Scientist: The target is a DjlA co-chaperone N-terminal domain-containing protein from Cytophagales. Its site is mostly helical, with an adjoining loop, and the binder is a nanobody, numbered sequentially.

Target: MYSPDVSLGIGSVVYALTKVDGRLQREEMQTVKEVFVDEPHGDLALYSFFLRENVNESVEDAYTFGMRRLLDKRAELNEPLKKRFIDILIRVARAHDTVSREERELIQRFTDQIQRL

Starting nanobody: EVQLVESGGGLVQAGGSLRLSCAASGFTSSILLMDWYRQAPGKQRVVVASIFSNGAIKYSNSVKGRFTISRDNAKNTVYLQMNSLKPEDTAVYYCAALALTSSSRLGDYWGQGTQVTVSS

A model of the two together, with the target as the first chain:
Amino acid sequence: MYSPDVSLGIGSVVYALTKVDGRLQREEMQTVKEVFVDEPHGDLALYSFFLRENVNESVEDAYTFGMRRLLDKRAELNEPLKKRFIDILIRVARAHDTVSREERELIQRFTDQIQRL
Amino acid sequence: EVQLVESGGGLVQAGGSLRLSCAASGFTSSILLMDWYRQAPGKQRVVVASIFSNGAIKYSNSVKGRFTISRDNAKNTVYLQMNSLKPEDTAVYYCAALALTSSSRLGDYWGQGTQVTVSS
Repeated sequence: MYSPDVSLGIGSVVYALTKVDGRLQREEMQTVKEVFVDEPHGDLALYSFFLRENVNESVEDAYTFGMRRLLDKRAELNEPLKKRFIDILIRVARAHDTVSREERELIQRFTDQIQRL
Repeated sequence: EVQLVESGGGLVQAGGSLRLSCAASGFTSSILLMDWYRQAPGKQRVVVASIFSNGAIKYSNSVKGRFTISRDNAKNTVYLQMNSLKPEDTAVYYCAALALTSSSRLGDYWGQGTQVTVSS
């Protein structure tokens, strides 16, 4: 279990991932909803995502905001949770048949940073 | 050394079945995703089935209901059961993996491919 701030953070990172190649597809949107259905405070993760979609927030602003939320709550991020967040990003990136280079690079950036917490 | 080795390809008549295997070896870290791709002559390589580390499975629409992906974690082997084969399933089939390396880097790994030919 984790606090609402962690959910707001991961929702923002997922938004950054879906925006990094310049488009959001229906399959990606459906997958985003699915990955959060069983997560603690999944409605807040979706709120964080759709808030940013509605204002077309930049990839970098959304990623930085999301990572700051996770960093502030690092005591809650055990190793299984870190891995589960990496798995969420991979599922979202594979919602379409093609994973872009930009998506791969963002997932790698996230993986490097989350594992250092 | 990391390796993916496919087997089970061959020639089969339309309506027939084949079972492909992909044996993974040399991985020191978690495999996050295993895919089956196929590449028909003159076409781009496309994913047909995926199995994620959490057990979630995804199929392309062209094979849904006919193909089944499964995994034997003890053997680090992924299978593709292909039923009701059609001539348009003719392709080289590739096993692919996405995994974390020992240095926590994401790596893509590919097998050499196995030919599947479906005759009318």

Colleague: The structures are modeled, so every effect on binding is a prediction too. Each variant is built on and compared with the incumbent, the best design so far.

Scientist: What happens with tyrosine in place of the binder's Asp35 in CDR1 and serine in place of Arg105 in CDR3?

Colleague: The pair is predicted to weaken binding greatly. Asp35 forms a salt bridge with target Arg94, and Arg105 with target Asp112. Removing those charges may explain it, but the variant has no reliable pose and the effects can't be separated.

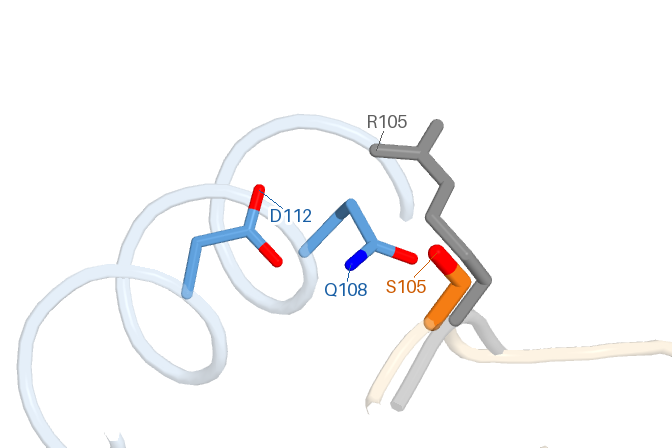
Serine in place of Arg105 near target Gln108 and Asp112, with the old side chain gray, the new orange and target residues blue. The close-ups each come from a single predicted structure, whose polar contacts are dashed; only those that persist from model to model count as bonds in the text.

Scientist: And glutamine in place of Phe52, in CDR2?

Colleague: That is computed to be highly unfavorable. The ring lies against target Ile90, Arg91 and Arg94. No dependable pose emerges with glutamine, which probably covers isoleucine and the arginines' hydrocarbon stems poorly.

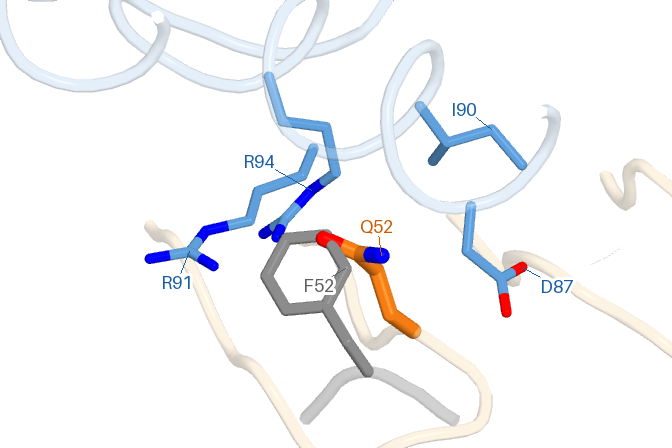
Glutamine in place of Phe52, with target Asp87, Ile90, Arg91 and Arg94.

Scientist: What about histidine in place of Leu100, in CDR3?

Colleague: It is predicted to bind far more weakly. Leucine only grazes target Thr111 and Gln115, and the variant's placement is uncertain, so the contacts don't explain the loss.

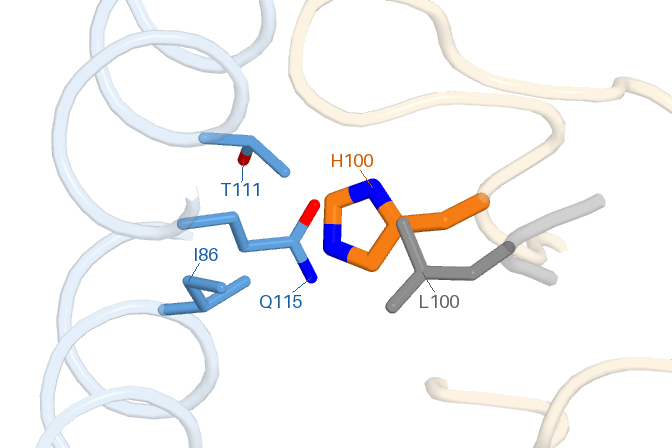
Histidine in place of Leu100, overlaid on the earlier pose, with target Ile86, Thr111 and Gln115.

Scientist: How does serine in place of Asn54 fare in CDR2?

Colleague: It is predicted to strengthen binding greatly and gives a new incumbent. Asparagine merely brushes target Arg91, whereas serine hydrogen-bonds to target Asp87 through both backbone and side chain. The short hydroxyl seems to fit that carboxylate well. Meanwhile, binder Ser30 takes over from Ser53 in bonding to target Lys83, and binder Ala56 settles against target Arg91.

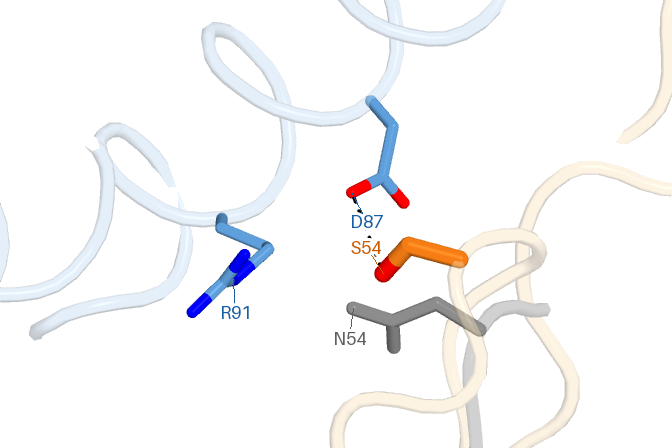
Serine in place of Asn54, with target Asp87 and Arg91.

Scientist: Then tyrosine in place of neighboring Ser53, with aspartate in place of Arg105?

Colleague: This variant is predicted to bind more tightly, and both replacements carry forward. Serine hydrogen-bonds to target Asp87. Tyrosine holds Asp87 through the backbone, rests against target Lys83 and Ile86, and hydrogen-bonds to target Gln115. Binder position 105 only skims target Gln108 before and after. The contacts suggest a benefit from tyrosine's reach, though this pair doesn't isolate it.

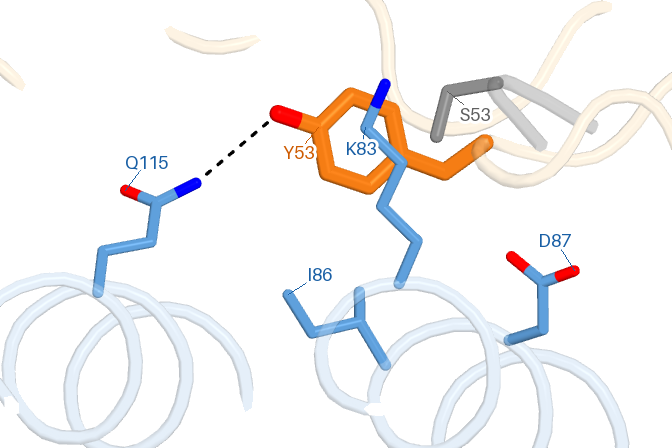
Tyrosine in place of Ser53, the old binder overlaid on the new pose, with target Lys83, Ile86, Asp87 and Gln115.

Scientist: What of threonine in place of Ser54, plus phenylalanine in place of Asp108 in CDR3?

Colleague: Together they are computed to be very unfavorable. Threonine keeps serine's bonds to target Asp87 and adds packing on target Arg84, but binder Tyr53 loses its bond to target Gln115. Phenylalanine, like aspartate, hardly reaches target Arg104. The extra methyl might shift CDR2, but either replacement could be responsible.

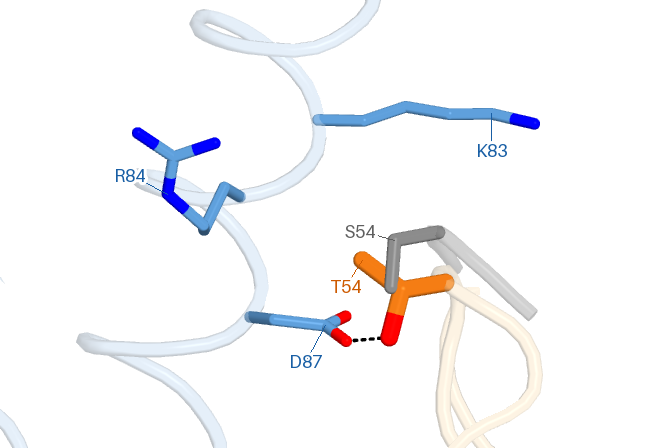
Threonine in place of Ser54, with target Lys83, Arg84 and Asp87.

Scientist: And alanine in place of Gly107, in CDR3?

Colleague: Predicted binding is about unchanged, so the incumbent stays. Glycine brushes target Arg104, while alanine has no lasting contact. Gains elsewhere, including a salt bridge from binder Asp108 to target Arg104, may offset packing lost by binder Leu33, Leu98 and Leu106.

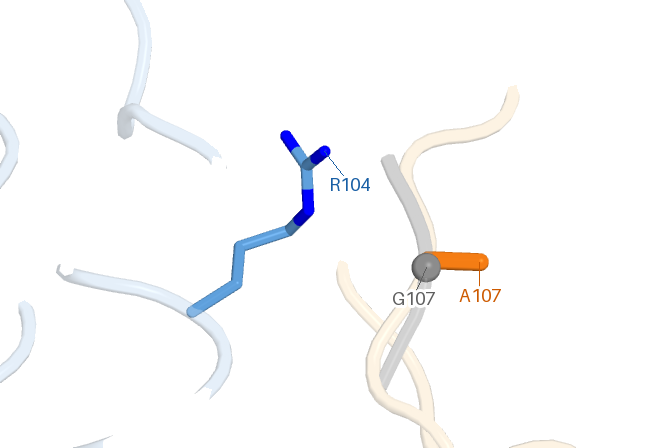
Alanine in place of Gly107, with target Arg104.

Scientist: Next door, what does tryptophan in place of Leu106 do?

Colleague: It is predicted to weaken binding sharply. Leucine nestles against target Arg104, Ile107 and Gln108, with backbone hydrogen bonds to Arg104 and Gln108. Tryptophan still touches the latter pair but loses those bonds and the Ile107 contact. Its bulk probably holds the loop's backbone away.

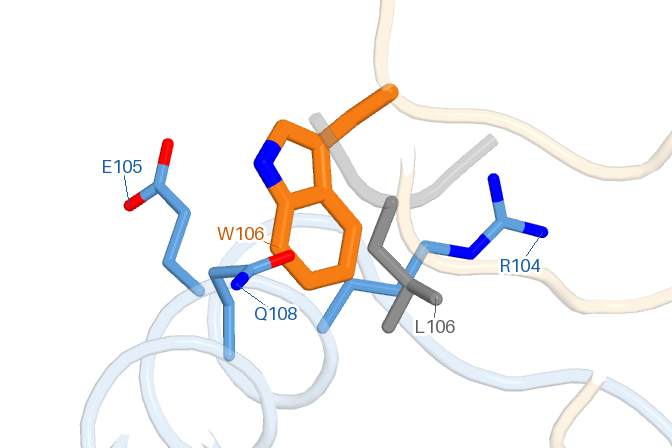
Tryptophan in place of Leu106, the old binder overlaid on the new pose, with target Arg104, Glu105 and Gln108.

Scientist: How about glutamine in place of the binder's Asp108?

Colleague: That is computed to be favorable, and the variant becomes the incumbent. Aspartate lightly touches target Thr98 and Arg104; glutamine does likewise and also grazes target Val99. Such faint contacts leave the gain unexplained.

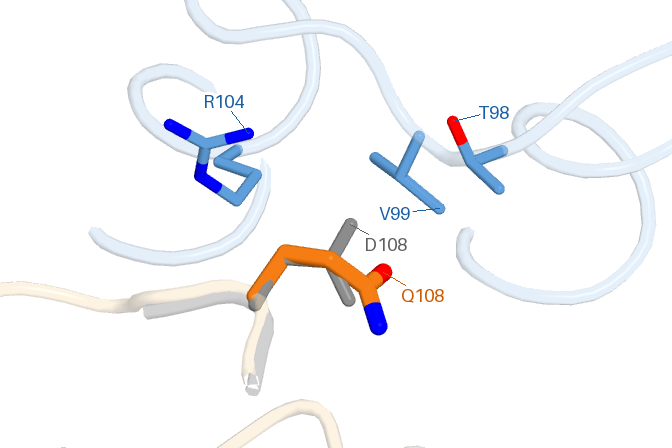
Glutamine in place of Asp108, with target Thr98, Val99 and Arg104.

Scientist: What follows from glutamine in place of Asp35 and aspartate in place of Tyr53?

Colleague: The variant is predicted to bind much more weakly, with no trustworthy pose. Glutamine lacks the charge that pairs with target Arg94, while aspartate removes the ring lying on target Lys83 and Ile86 and could repel target Asp87. Either might be costly.

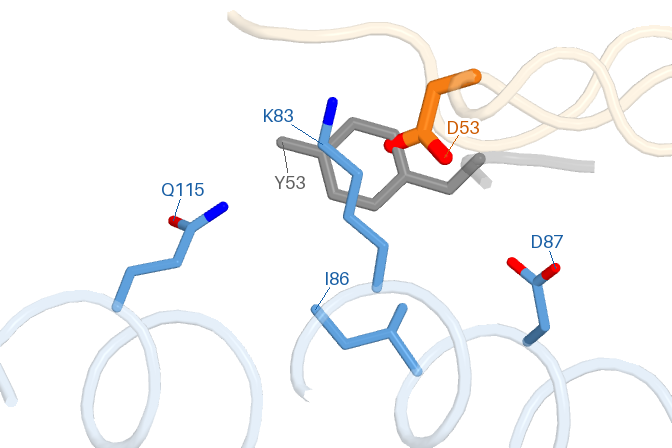
Aspartate in place of Tyr53, overlaid on the earlier pose, with target Lys83, Ile86, Asp87 and Gln115.

Scientist: And serine in place of Tyr53, with aspartate in place of Ser54?

Colleague: This is computed to be strongly unfavorable, and the modeled placement is unreliable. Serine gives up the ring's packing, although earlier incumbents accommodate it at position 53. That casts suspicion on Asp54, which would put a negative charge where a hydroxyl bonds to target Asp87, but it isn't tested alone.

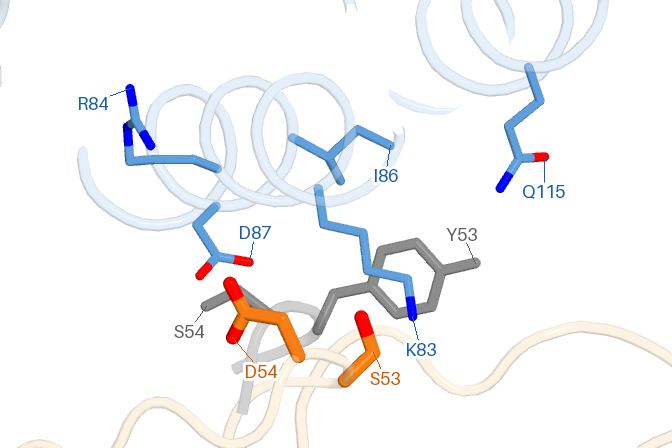
Serine in place of Tyr53 and aspartate in place of Ser54, overlaid on the earlier pose, with target Lys83, Arg84, Ile86, Asp87 and Gln115.

Scientist: Suppose the binder has aspartate in place of both Phe52 and Gln108?

Colleague: That is predicted to weaken binding severely, leaving no credible pose. Position 108, at the interface's fringe, simply reverts to its earlier, less favorable residue. Position 52 loses a ring covering target Asp87, Ile90 and Arg91. As with glutamine there, a polar group probably suits that patch poorly.

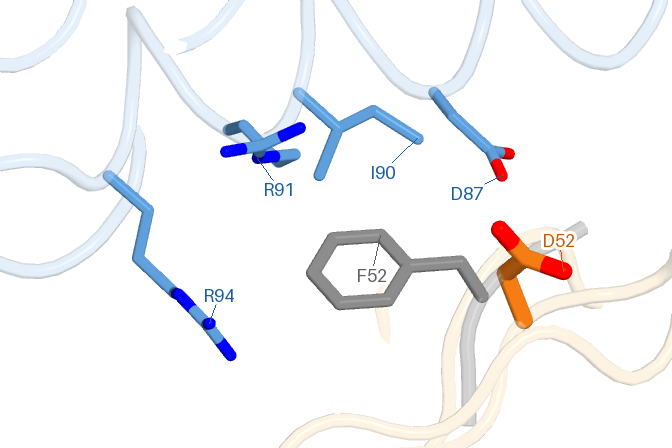
Aspartate in place of Phe52, overlaid on the earlier pose, with target Asp87, Ile90, Arg91 and Arg94.

Scientist: In CDR1, what about arginine in place of Leu33?

Colleague: It is computed to be highly unfavorable. Leucine sits against target Ile90 and Arg94. The variant can't be placed with confidence, but arginine would plausibly spoil the nonpolar fit and repel Arg94.

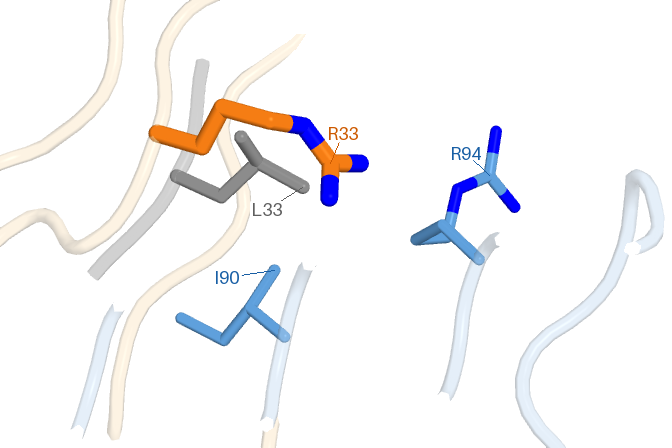
Arginine in place of Leu33, with target Ile90 and Arg94.

Scientist: And isoleucine in place of adjacent Leu32?

Colleague: That variant is predicted to bind more weakly. Both side chains lean on target Ile90, so the contacts don't account for it. Branching nearer the backbone may fit less comfortably.

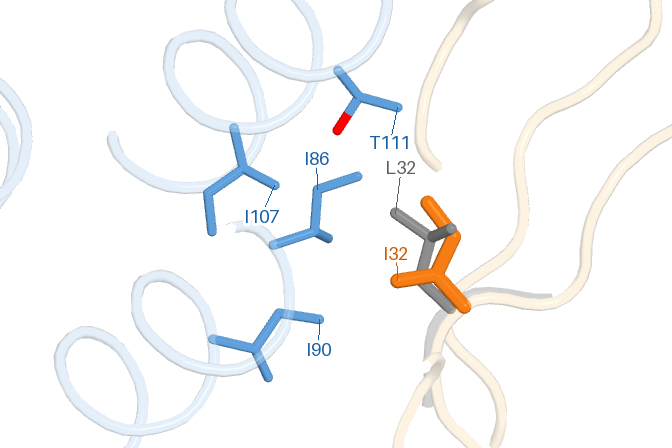
Isoleucine in place of Leu32, with target Ile86, Ile90, Ile107 and Thr111.

Scientist: What does glutamine in place of Tyr53 do?

Colleague: It is predicted to weaken binding greatly. The backbone bond to target Asp87 survives, but the packing on target Lys83 and Ile86 and the bond to target Gln115 disappear. New contacts from binder Phe52, Ala56 and Lys58 evidently don't compensate. This lone replacement supports a role for the tyrosine side chain itself.

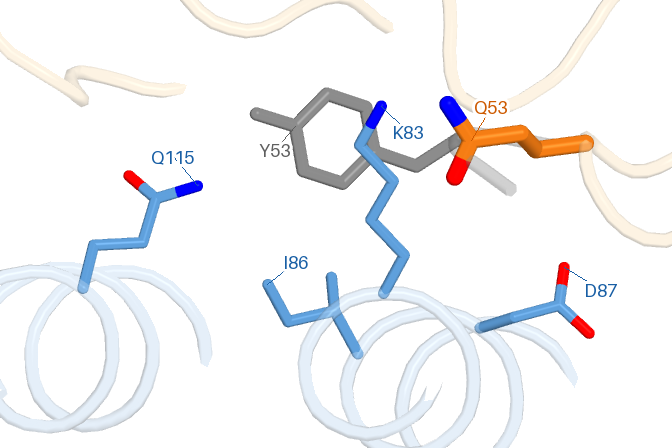
Glutamine in place of Tyr53, with target Lys83, Ile86, Asp87 and Gln115.

Scientist: And glutamine in place of Tyr53 together with serine in place of Asp105?

Colleague: The pair is also predicted to bind far more weakly. Of tyrosine's contacts, glutamine retains only packing on target Lys83. Serine, like aspartate, scarcely meets target Gln108. Losing tyrosine seems sufficient to explain the result.

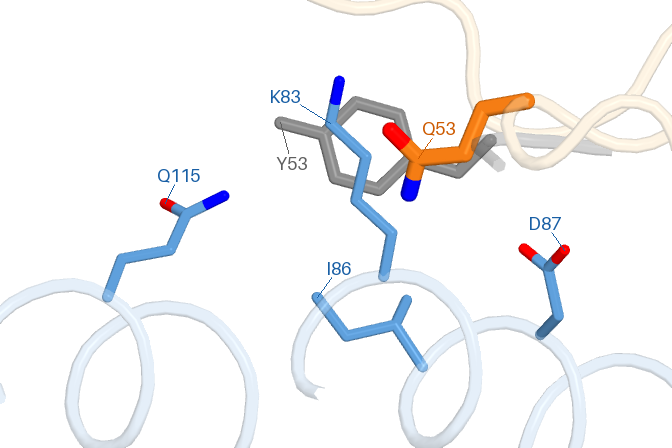
Glutamine in place of Tyr53 in the paired variant, with target Lys83, Ile86, Asp87 and Gln115.

Scientist: How does aspartate in place of the binder's Ser104 fare in CDR3?

Colleague: It is computed to be roughly neutral and isn't kept. Both residues make a backbone hydrogen bond to target Gln108. Aspartate approaches the like-charged target Asp112, perhaps offsetting new bonds from binder Tyr37 and Gln108 to the backbone of the target's loop.

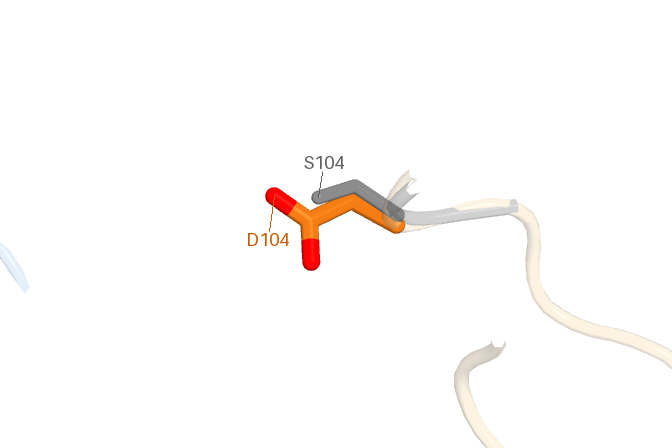
Aspartate in place of Ser104, with no target residue near enough to draw.

Scientist: And tyrosine in place of Leu98, also in CDR3?

Colleague: That replacement is computed to be very unfavorable. Leucine spans target Ile90 and Arg104, whereas tyrosine lies against target Val99 instead. Binder Leu106 also loses its backbone bond to target Arg104, and binder Trp110 its contact with target Thr98. The ring seems too large for leucine's space.

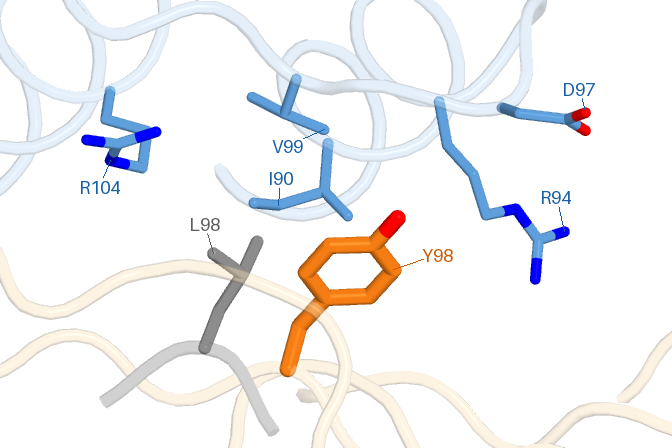
Tyrosine in place of Leu98, with target Ile90, Arg94, Asp97, Val99 and Arg104.

Scientist: Which design ranks highest overall?

Colleague: The incumbent carrying Tyr53, Ser54, Asp105 and Gln108. It is predicted to bind far more tightly than the start, and its interface is modeled with confidence.

Its sequence: EVQLVESGGGLVQAGGSLRLSCAASGFTSSILLMDWYRQAPGKQRVVVASIFYSGAIKYSNSVKGRFTISRDNAKNTVYLQMNSLKPEDTAVYYCAALALTSSSDLGQYWGQGTQVTVSS

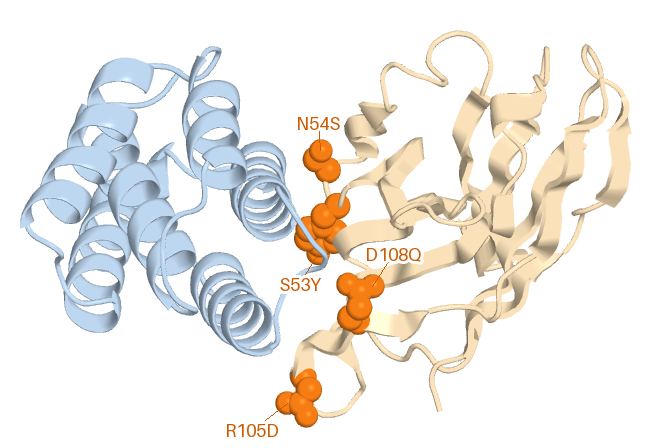
The whole final complex, with the target pale blue, the binder pale orange and side chains that differ from the start as orange spheres.

Scientist: So what does this target want from a binder?

Colleague: The predictions favor nonpolar cover around target Ile90, supplied by binder Leu32, Leu33, Phe52 and Leu98. Beside it, they favor tyrosine at binder position 53, reaching target Ile86 and Gln115, and a small hydroxyl at 54 for target Asp87. In CDR3, Leu106 fits against the target while allowing backbone hydrogen bonds, and glutamine beats aspartate at 108 for unclear reasons. Binder Asp35 looks worth keeping opposite target Arg94, though it is never replaced alone.

They disfavor polar or charged replacements for binder Leu33, Phe52 and Tyr53, bulky rings at 98 and 106, and histidine at 100. Even isoleucine at 32 carries a predicted cost, so shape appears to matter alongside hydrophobicity.